Side-chain swaps in a minibinder against a DUF211 protein

The target is a DUF211 domain-containing protein from Candidatus Nanohaloarchaeota archaeon SVXNc, and the sequence used may be one domain of it. The binding site spans several strands, one face of a helix and nearby loops.

Target sequence: MSKLRRVVLDVLKPHDPEILEFAQKTSELEGVKGTNTTLVENEKDVEKIKITVEGDGFSFEKVKETVENLGGSIHGIDQAICGERLVEEVSTPQD

The binder has 69 residues, forming an N-terminal loop and two helices.

Starting sequence: NLFSKLSKEEKEEEKYKINKIIVKLQGQKQKVEKAPASEKDKKVKEEKLELLDIFIDLYREILEQIESN

The two are predicted to dock like this:
């Protein structure tokens, strides 16, 4: 199963829930470090939003499921960056 | 299904755009399939192909939703 480091989605949402809830619920997913949601256009019956999800290896399918469970419909993907394995050096070395 | 709330003109424009995206993604998939890969690049190639398939399937699903409304 492919893991992502970033995906940028074009989403149609109903007026409820608020845009913040989309950001909160996607940010709770495993491997997600944070989500930005931006209102692009507010129309009579729907809102068009852009959702940017970033992390260290999250599942696209879980993001899609979360968006759909909130009543959103994905209608496009503007960007995707897949994760390679993490380079774990941790920390350290220094000079 | 929120696609039913789009106007007739918006639906036609979305379908046209989505069909062009699918063709572009299919072309990208073909290029990745043909590219030579060293053994250490095989996993990266497989992951890229898997993501391309997922996105093609998503766009086909969107087309289906628009056409059914």
């Amino acid at each position: 199963m492919s893991k992502l480091r970033r995906v940028v989605l074009d989403v149609l949402k109903p007026h409820d829930p608020e845009i913040l809830e989309f950001a909160q619920k996607t940010s709770e997913l495993e491997g997600v470090k944070g989500t930005n949601t931006t209102l692009v256009e507010n129309e009579k019956d729907v809102e068009k939003i852009k959702i940017t999800v970033e992390g260290d290896g999250f599942s696209f399918e879980k993001v899609k499921e979360t968006v759909e469970n909130l009543g959103g419909s994905i209608h496009g993907i503007d960007q995707a960056i897949c994760g390679e394995r993490l380079v774990e050096e941790v920390s350290t070395p220094q000079d | 299904n929120l696609f039913s709330k789009l106007s007739k003109e918006e639906k036609e424009e979305e379908k046209y755009k989505i069909n062009k995206i699918i063709v572009k993604l299919q072309g990208q998939k073909q290029k990745v399939e043909k590219a030579p890969a060293s053994e250490k690049d095989k996993k990266v190639k497989e992951e890229k192909l898997e993501l391309l398939d997922i996105f093609i399937d998503l766009y086909r699903e969107i087309l289906e939703q628009i056409e059914s409304n």

All structures and binding effects described here are computed, and none has been measured. Each design is made from the best one so far, called the parent, and compared with it.

The first design makes the swap I21→S in helix 1, where the isoleucine has no lasting contact with the target. Predicted binding is greatly improved, and S21 is carried forward. The serine makes no lasting contact either, so the interface does not explain the gain. A small polar residue may suit the binder's own fold here.

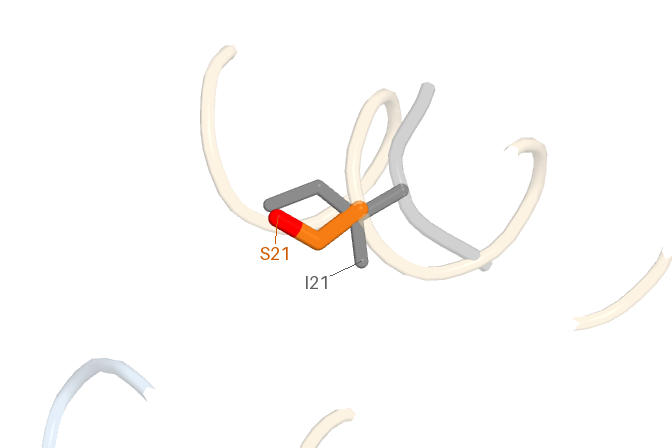
I21→S, with the old side chain gray and the new one orange; target residues, blue in close-ups, are too distant to appear here. The close-ups each come from a single predicted structure, whose polar contacts are dashed; the text follows the consensus of the predictions, so the two can differ.

L2→Q changes a loop leucine that rests against target L12, K13 and V46. The design ranks far worse, and the parent stays. Q2 finds no stable partner, and the binder sits differently on the target. Glutamine is close to leucine in size but polar, which suggests that this patch holds the loop through hydrophobic contact.

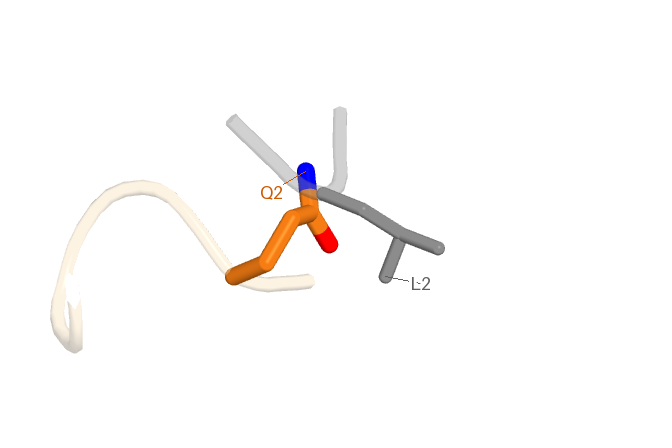
L2→Q, with the old binder overlaid on the new pose and no target residue near enough to draw.

Q28→L replaces a helix 1 glutamine that does not engage the target. Predicted binding is sharply reduced, so the swap is dropped. The leucine also stays off the target, yet the binding pose changes. Direct contacts offer no reason, though an added hydrophobic group might alter how the helices fit together.

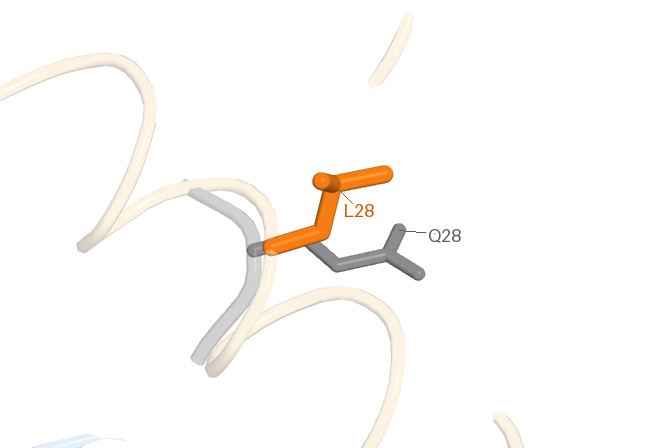
Q28→L, with the old binder overlaid on the new pose and no target residue in range.

In helix 2, F55→W enlarges a ring that lies against target F60, I77 and A80. This ranks worse, and F55 stays. Tryptophan reaches the same residues, and binder L2 adds target P14, but binder E50 loses its hydrogen bond to target S2 and binder L51 leaves target S2 and L4. The bulkier ring probably lifts the neighboring turn of the helix.

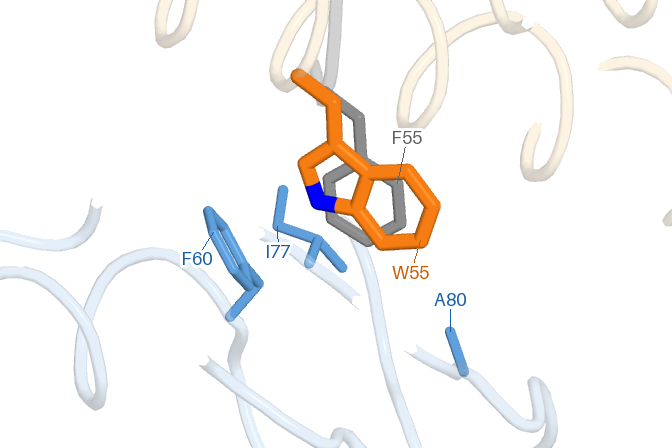
F55→W beside target F60, I77 and A80.

The next design combines F3→Y + E50→R + L51→V + E61→D. In the parent, loop residue F3 touches target L12, S73 and H75. On helix 2, E50 hydrogen-bonds to target S2, L51 meets target S2, L4 and C82, and E61 forms a salt bridge with target K64. The combination ranks far worse and is discarded.

Y3 trades target S73 for a hydrogen bond to the I74 backbone, and R50 bonds to the backbone of target M1. V51 touches target L4 and V90, while the shorter D61 loses the salt bridge. The lost contacts may outweigh the new ones, but no single swap can be blamed.

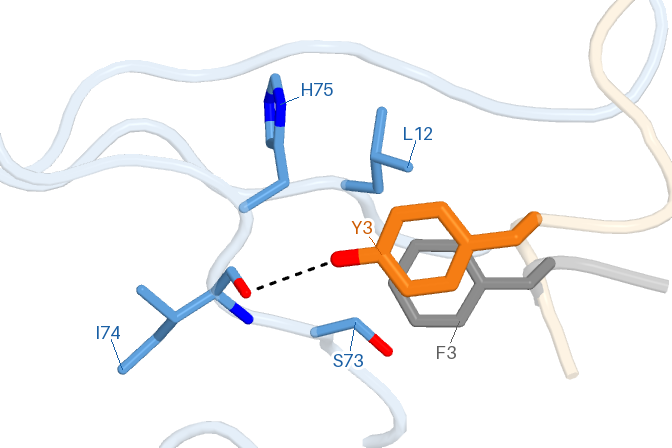
F3→Y beside target L12, S73, I74 and H75.

L51→S changes only the leucine that meets target S2, L4 and C82. Predicted binding is greatly reduced, and L51 is retained. Serine just grazes C82, and binder I54 loses target F60. This part of the site appears to need a hydrophobic side chain with some reach, which would also fit the result with valine.

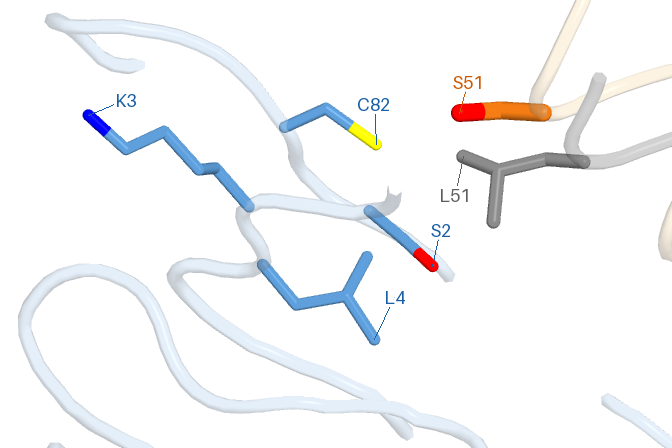
L51→S with target S2, K3, L4 and C82.

I18→S replaces a helix 1 isoleucine that only brushes target H75. The design ranks far better and becomes the parent. S18 has no lasting contact, but binder E10 gains a salt bridge with target K48, and binder E14 settles against H75. Binder L58 exchanges target F60 for I74. Removing bulk plausibly lets helix 1 lie closer to the target.

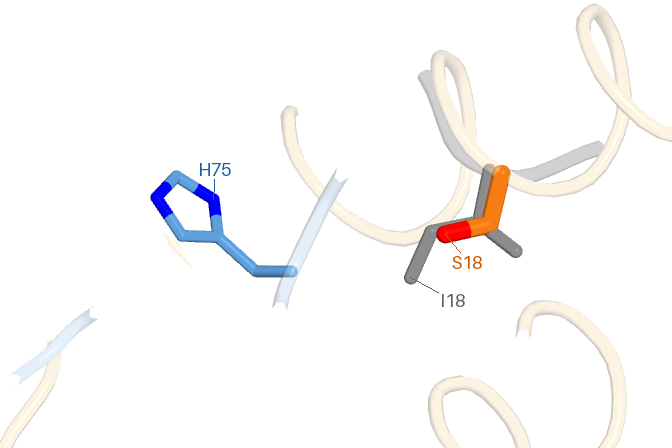
I18→S near target H75.

K5→Y + K17→R + K48→Q + I54→Q spans the loop and both helices. Beforehand, binder K5 lies on target D45 and V46, K17 has no stable partner, K48 skims target C82, and I54 touches target F60. Predicted binding is improved, and all four swaps pass into the parent.

Y5 keeps the lysine's partners, Q48 skims target S2, and Q54 touches target F60 and E61. R17 forms salt bridges with target D10 and D78 and rests on G76. Binder E47 picks up target M1, while binder E50 and L51 lose some contacts. Arginine's broad charged group suits a pair of aspartates and may contribute, but its effect is not isolated.

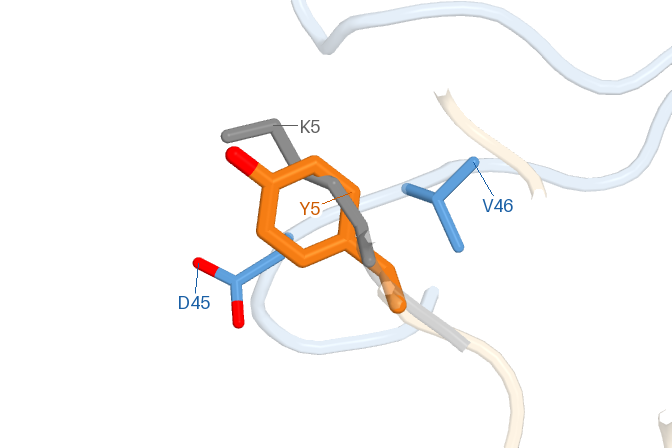
K5→Y against target D45 and V46.

Next comes L2→T + L6→A + D41→V + E47→Q. In the parent's loop, L2 touches target L12, K13, V46 and G72, and L6 also touches L12. In helix 2, D41 is free of the target, while E47 lies on target M1 and S2 and bonds to the M1 backbone. The design ranks far worse and is set aside.

T2 only grazes target L12 and S73, A6 loses contact, and binder F3 lets go of L12. V41 stays free, Q47 keeps only S2, and binder E10 loses its salt bridge. Thinner hydrophobic cover over L12 is a likely cause, although the swaps cannot be separated.

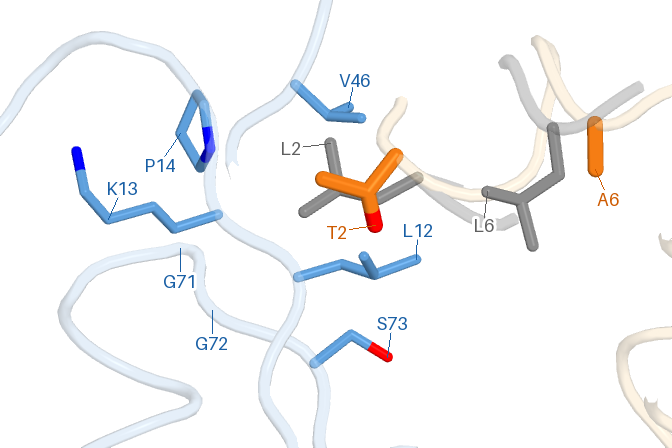
L2→T + L6→A with target residues including L12, K13, V46 and S73.

L6→D + K40→M + D41→E + Q54→V alters the leucine on target L12, two helix 2 residues without target partners, and the glutamine on target F60 and E61. Predicted binding is much reduced, and the parent stands. V54 keeps the same partners, and the other new residues have none. The binder shifts, its L2 leaving target L12, K13 and V46 as its F3 moves onto K13, P14 and V46. A charge placed beside L12 may unsettle the loop, though the other swaps could contribute.

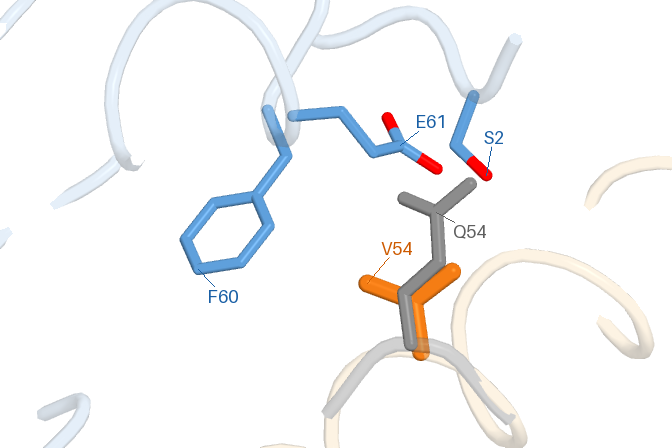
Q54→V with target S2, F60 and E61.

Y16→N removes a helix 1 ring that makes no lasting target contact. Predicted binding is essentially unchanged, so Y16 stays. Asparagine is equally unengaged. Binder E47 loses its bond to target M1 and its contact with S2, suggesting that these count for little.

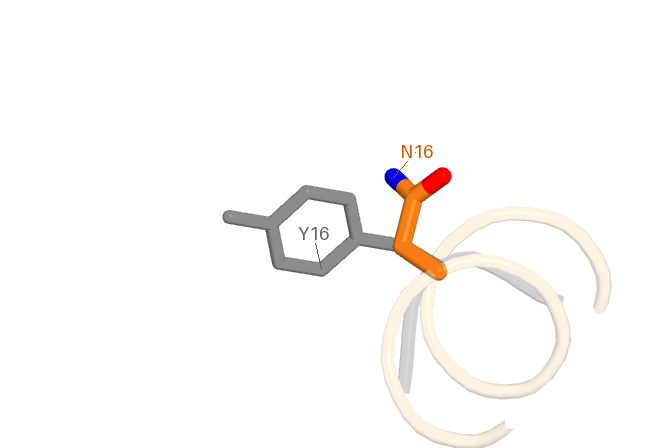
Y16→N, with no target residue close enough to show.

K20→R exchanges one positive residue for another at a helix 1 position clear of the target. It ranks about level with the parent and is not adopted. Unlike R17, this arginine finds no acidic partner, which probably explains the lack of effect.

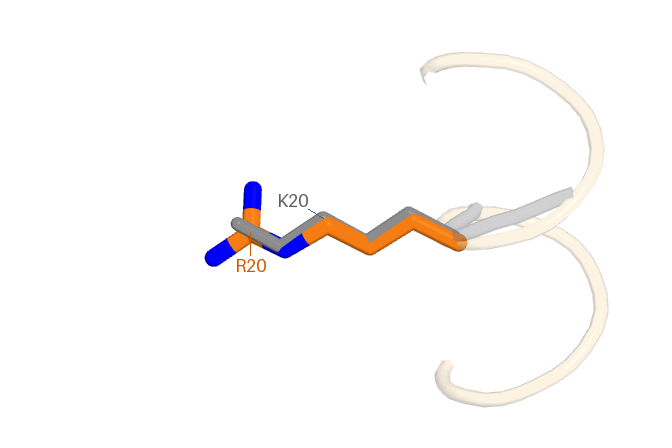
K20→R, with no target residue within drawing distance.

V44→I lengthens a helix 2 side chain that has no regular target partner. The ranking hardly moves, and the parent is kept. I44 brushes target R85, the pose shifts, and binder E47 loses its bond to target M1. This edge of the interface seems tolerant of small rearrangements.

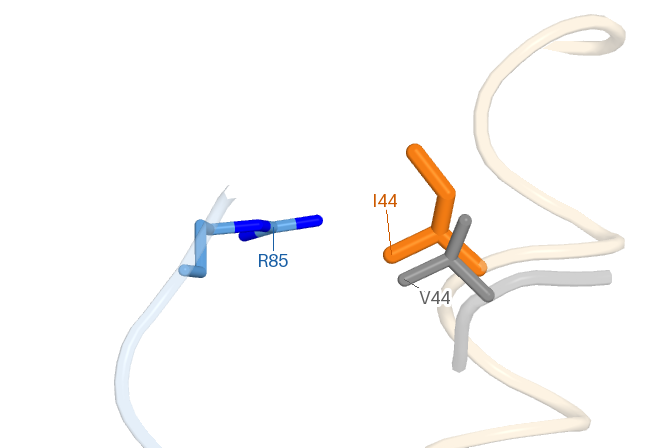
V44→I near target R85.

L58→K puts a charge in helix 2 where leucine sits against target K64, I74 and I77. Predicted binding is greatly reduced, and L58 remains. Lysine touches target F60 and I74 and forms a salt bridge with E68, but leaves K64 and I77. The bridge probably cannot repay the lost packing and the cost of drawing a charge into hydrophobic surroundings.

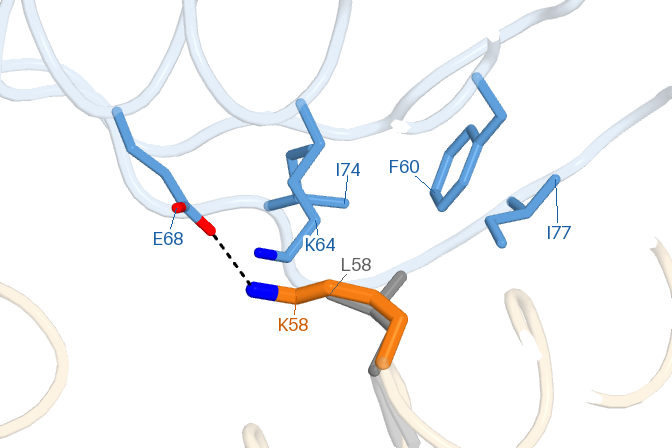
L58→K among target F60, K64, E68, I74 and I77.

Another design makes L2→M + Y5→W + E10→H + Q54→V. Binder L2 starts on the patch around target L12, Y5 on target D45 and V46, and Q54 on target F60 and E61. Binder E10 pairs with target K48 but lies near the like charges of target E41 and E43. The design ranks worse and is not kept.

M2 covers much the same patch and adds a backbone hydrogen bond to target S73. W5 keeps its partners, H10 bonds to target E43, and V54 retains only F60. The K48 salt bridge disappears, binder R17 leaves target G76, and binder E47 leaves target M1. These losses may outweigh the gains, but cannot be assigned to one swap.

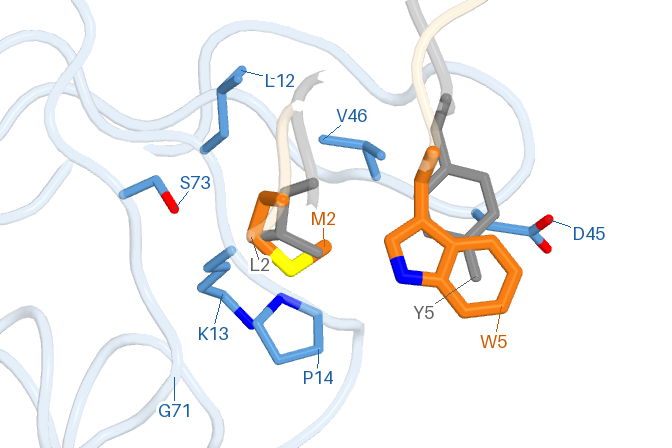
L2→M + Y5→W with target residues including L12, D45, V46 and S73.

E47→D shortens the helix 2 acid that lies on target M1 and S2 and bonds to the M1 backbone. Predicted binding is about unchanged, and E47 stays. Aspartate makes the same contacts, so either length seems to serve.

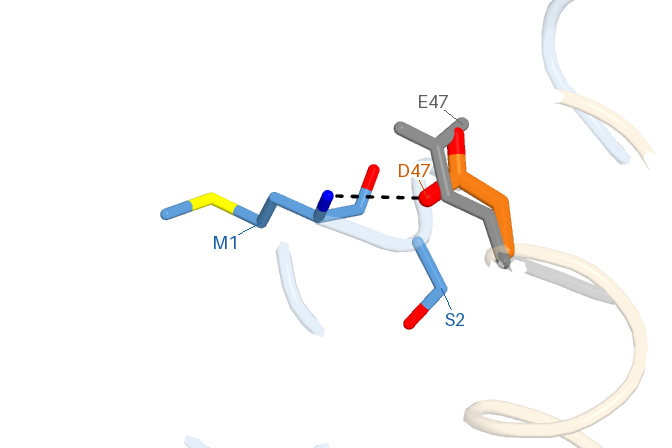
E47→D beside target M1 and S2.

The best design overall carries K5→Y + K17→R + I18→S + I21→S + K48→Q + I54→Q. It ranks far better than the start, and its interface is predicted with confidence.

Final sequence: NLFSYLSKEEKEEEKYRSNKSIVKLQGQKQKVEKAPASEKDKKVKEEQLELLDQFIDLYREILEQIESN

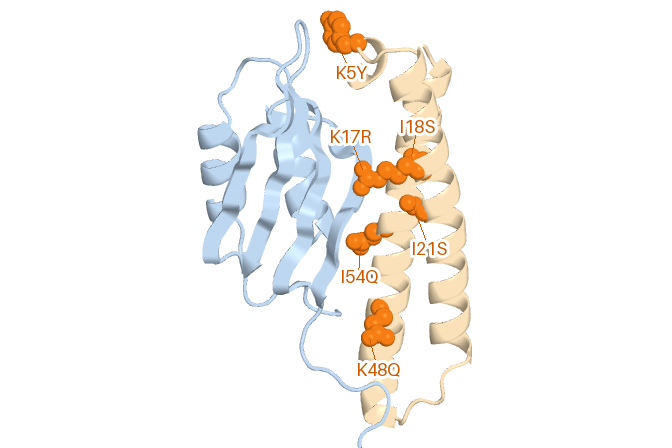
The final complex, with the target pale blue, the binder pale orange and side chains that differ from the start as orange spheres.

The predictions favor a binder with two hydrophobic anchors. In the loop, L2, F3 and L6 gather around target L12, with Y5 on target D45 and V46. In helix 2, L51 meets target L4, while F55 and L58 cover the surface around target F60, I74 and I77. Polar links accompany them: binder R17 to target D10 and D78, binder E10 to target K48, binder E61 to target K64, and binder Y59 to the backbone of target I77.

At binder positions 18 and 21, the predictions prefer serine to isoleucine, even without direct contact. They disfavor polar replacements at 2, 51 and 58, tryptophan at 55 and leucine at 28. Shrinking or charging L6 also looks risky, though that evidence comes only from combined swaps.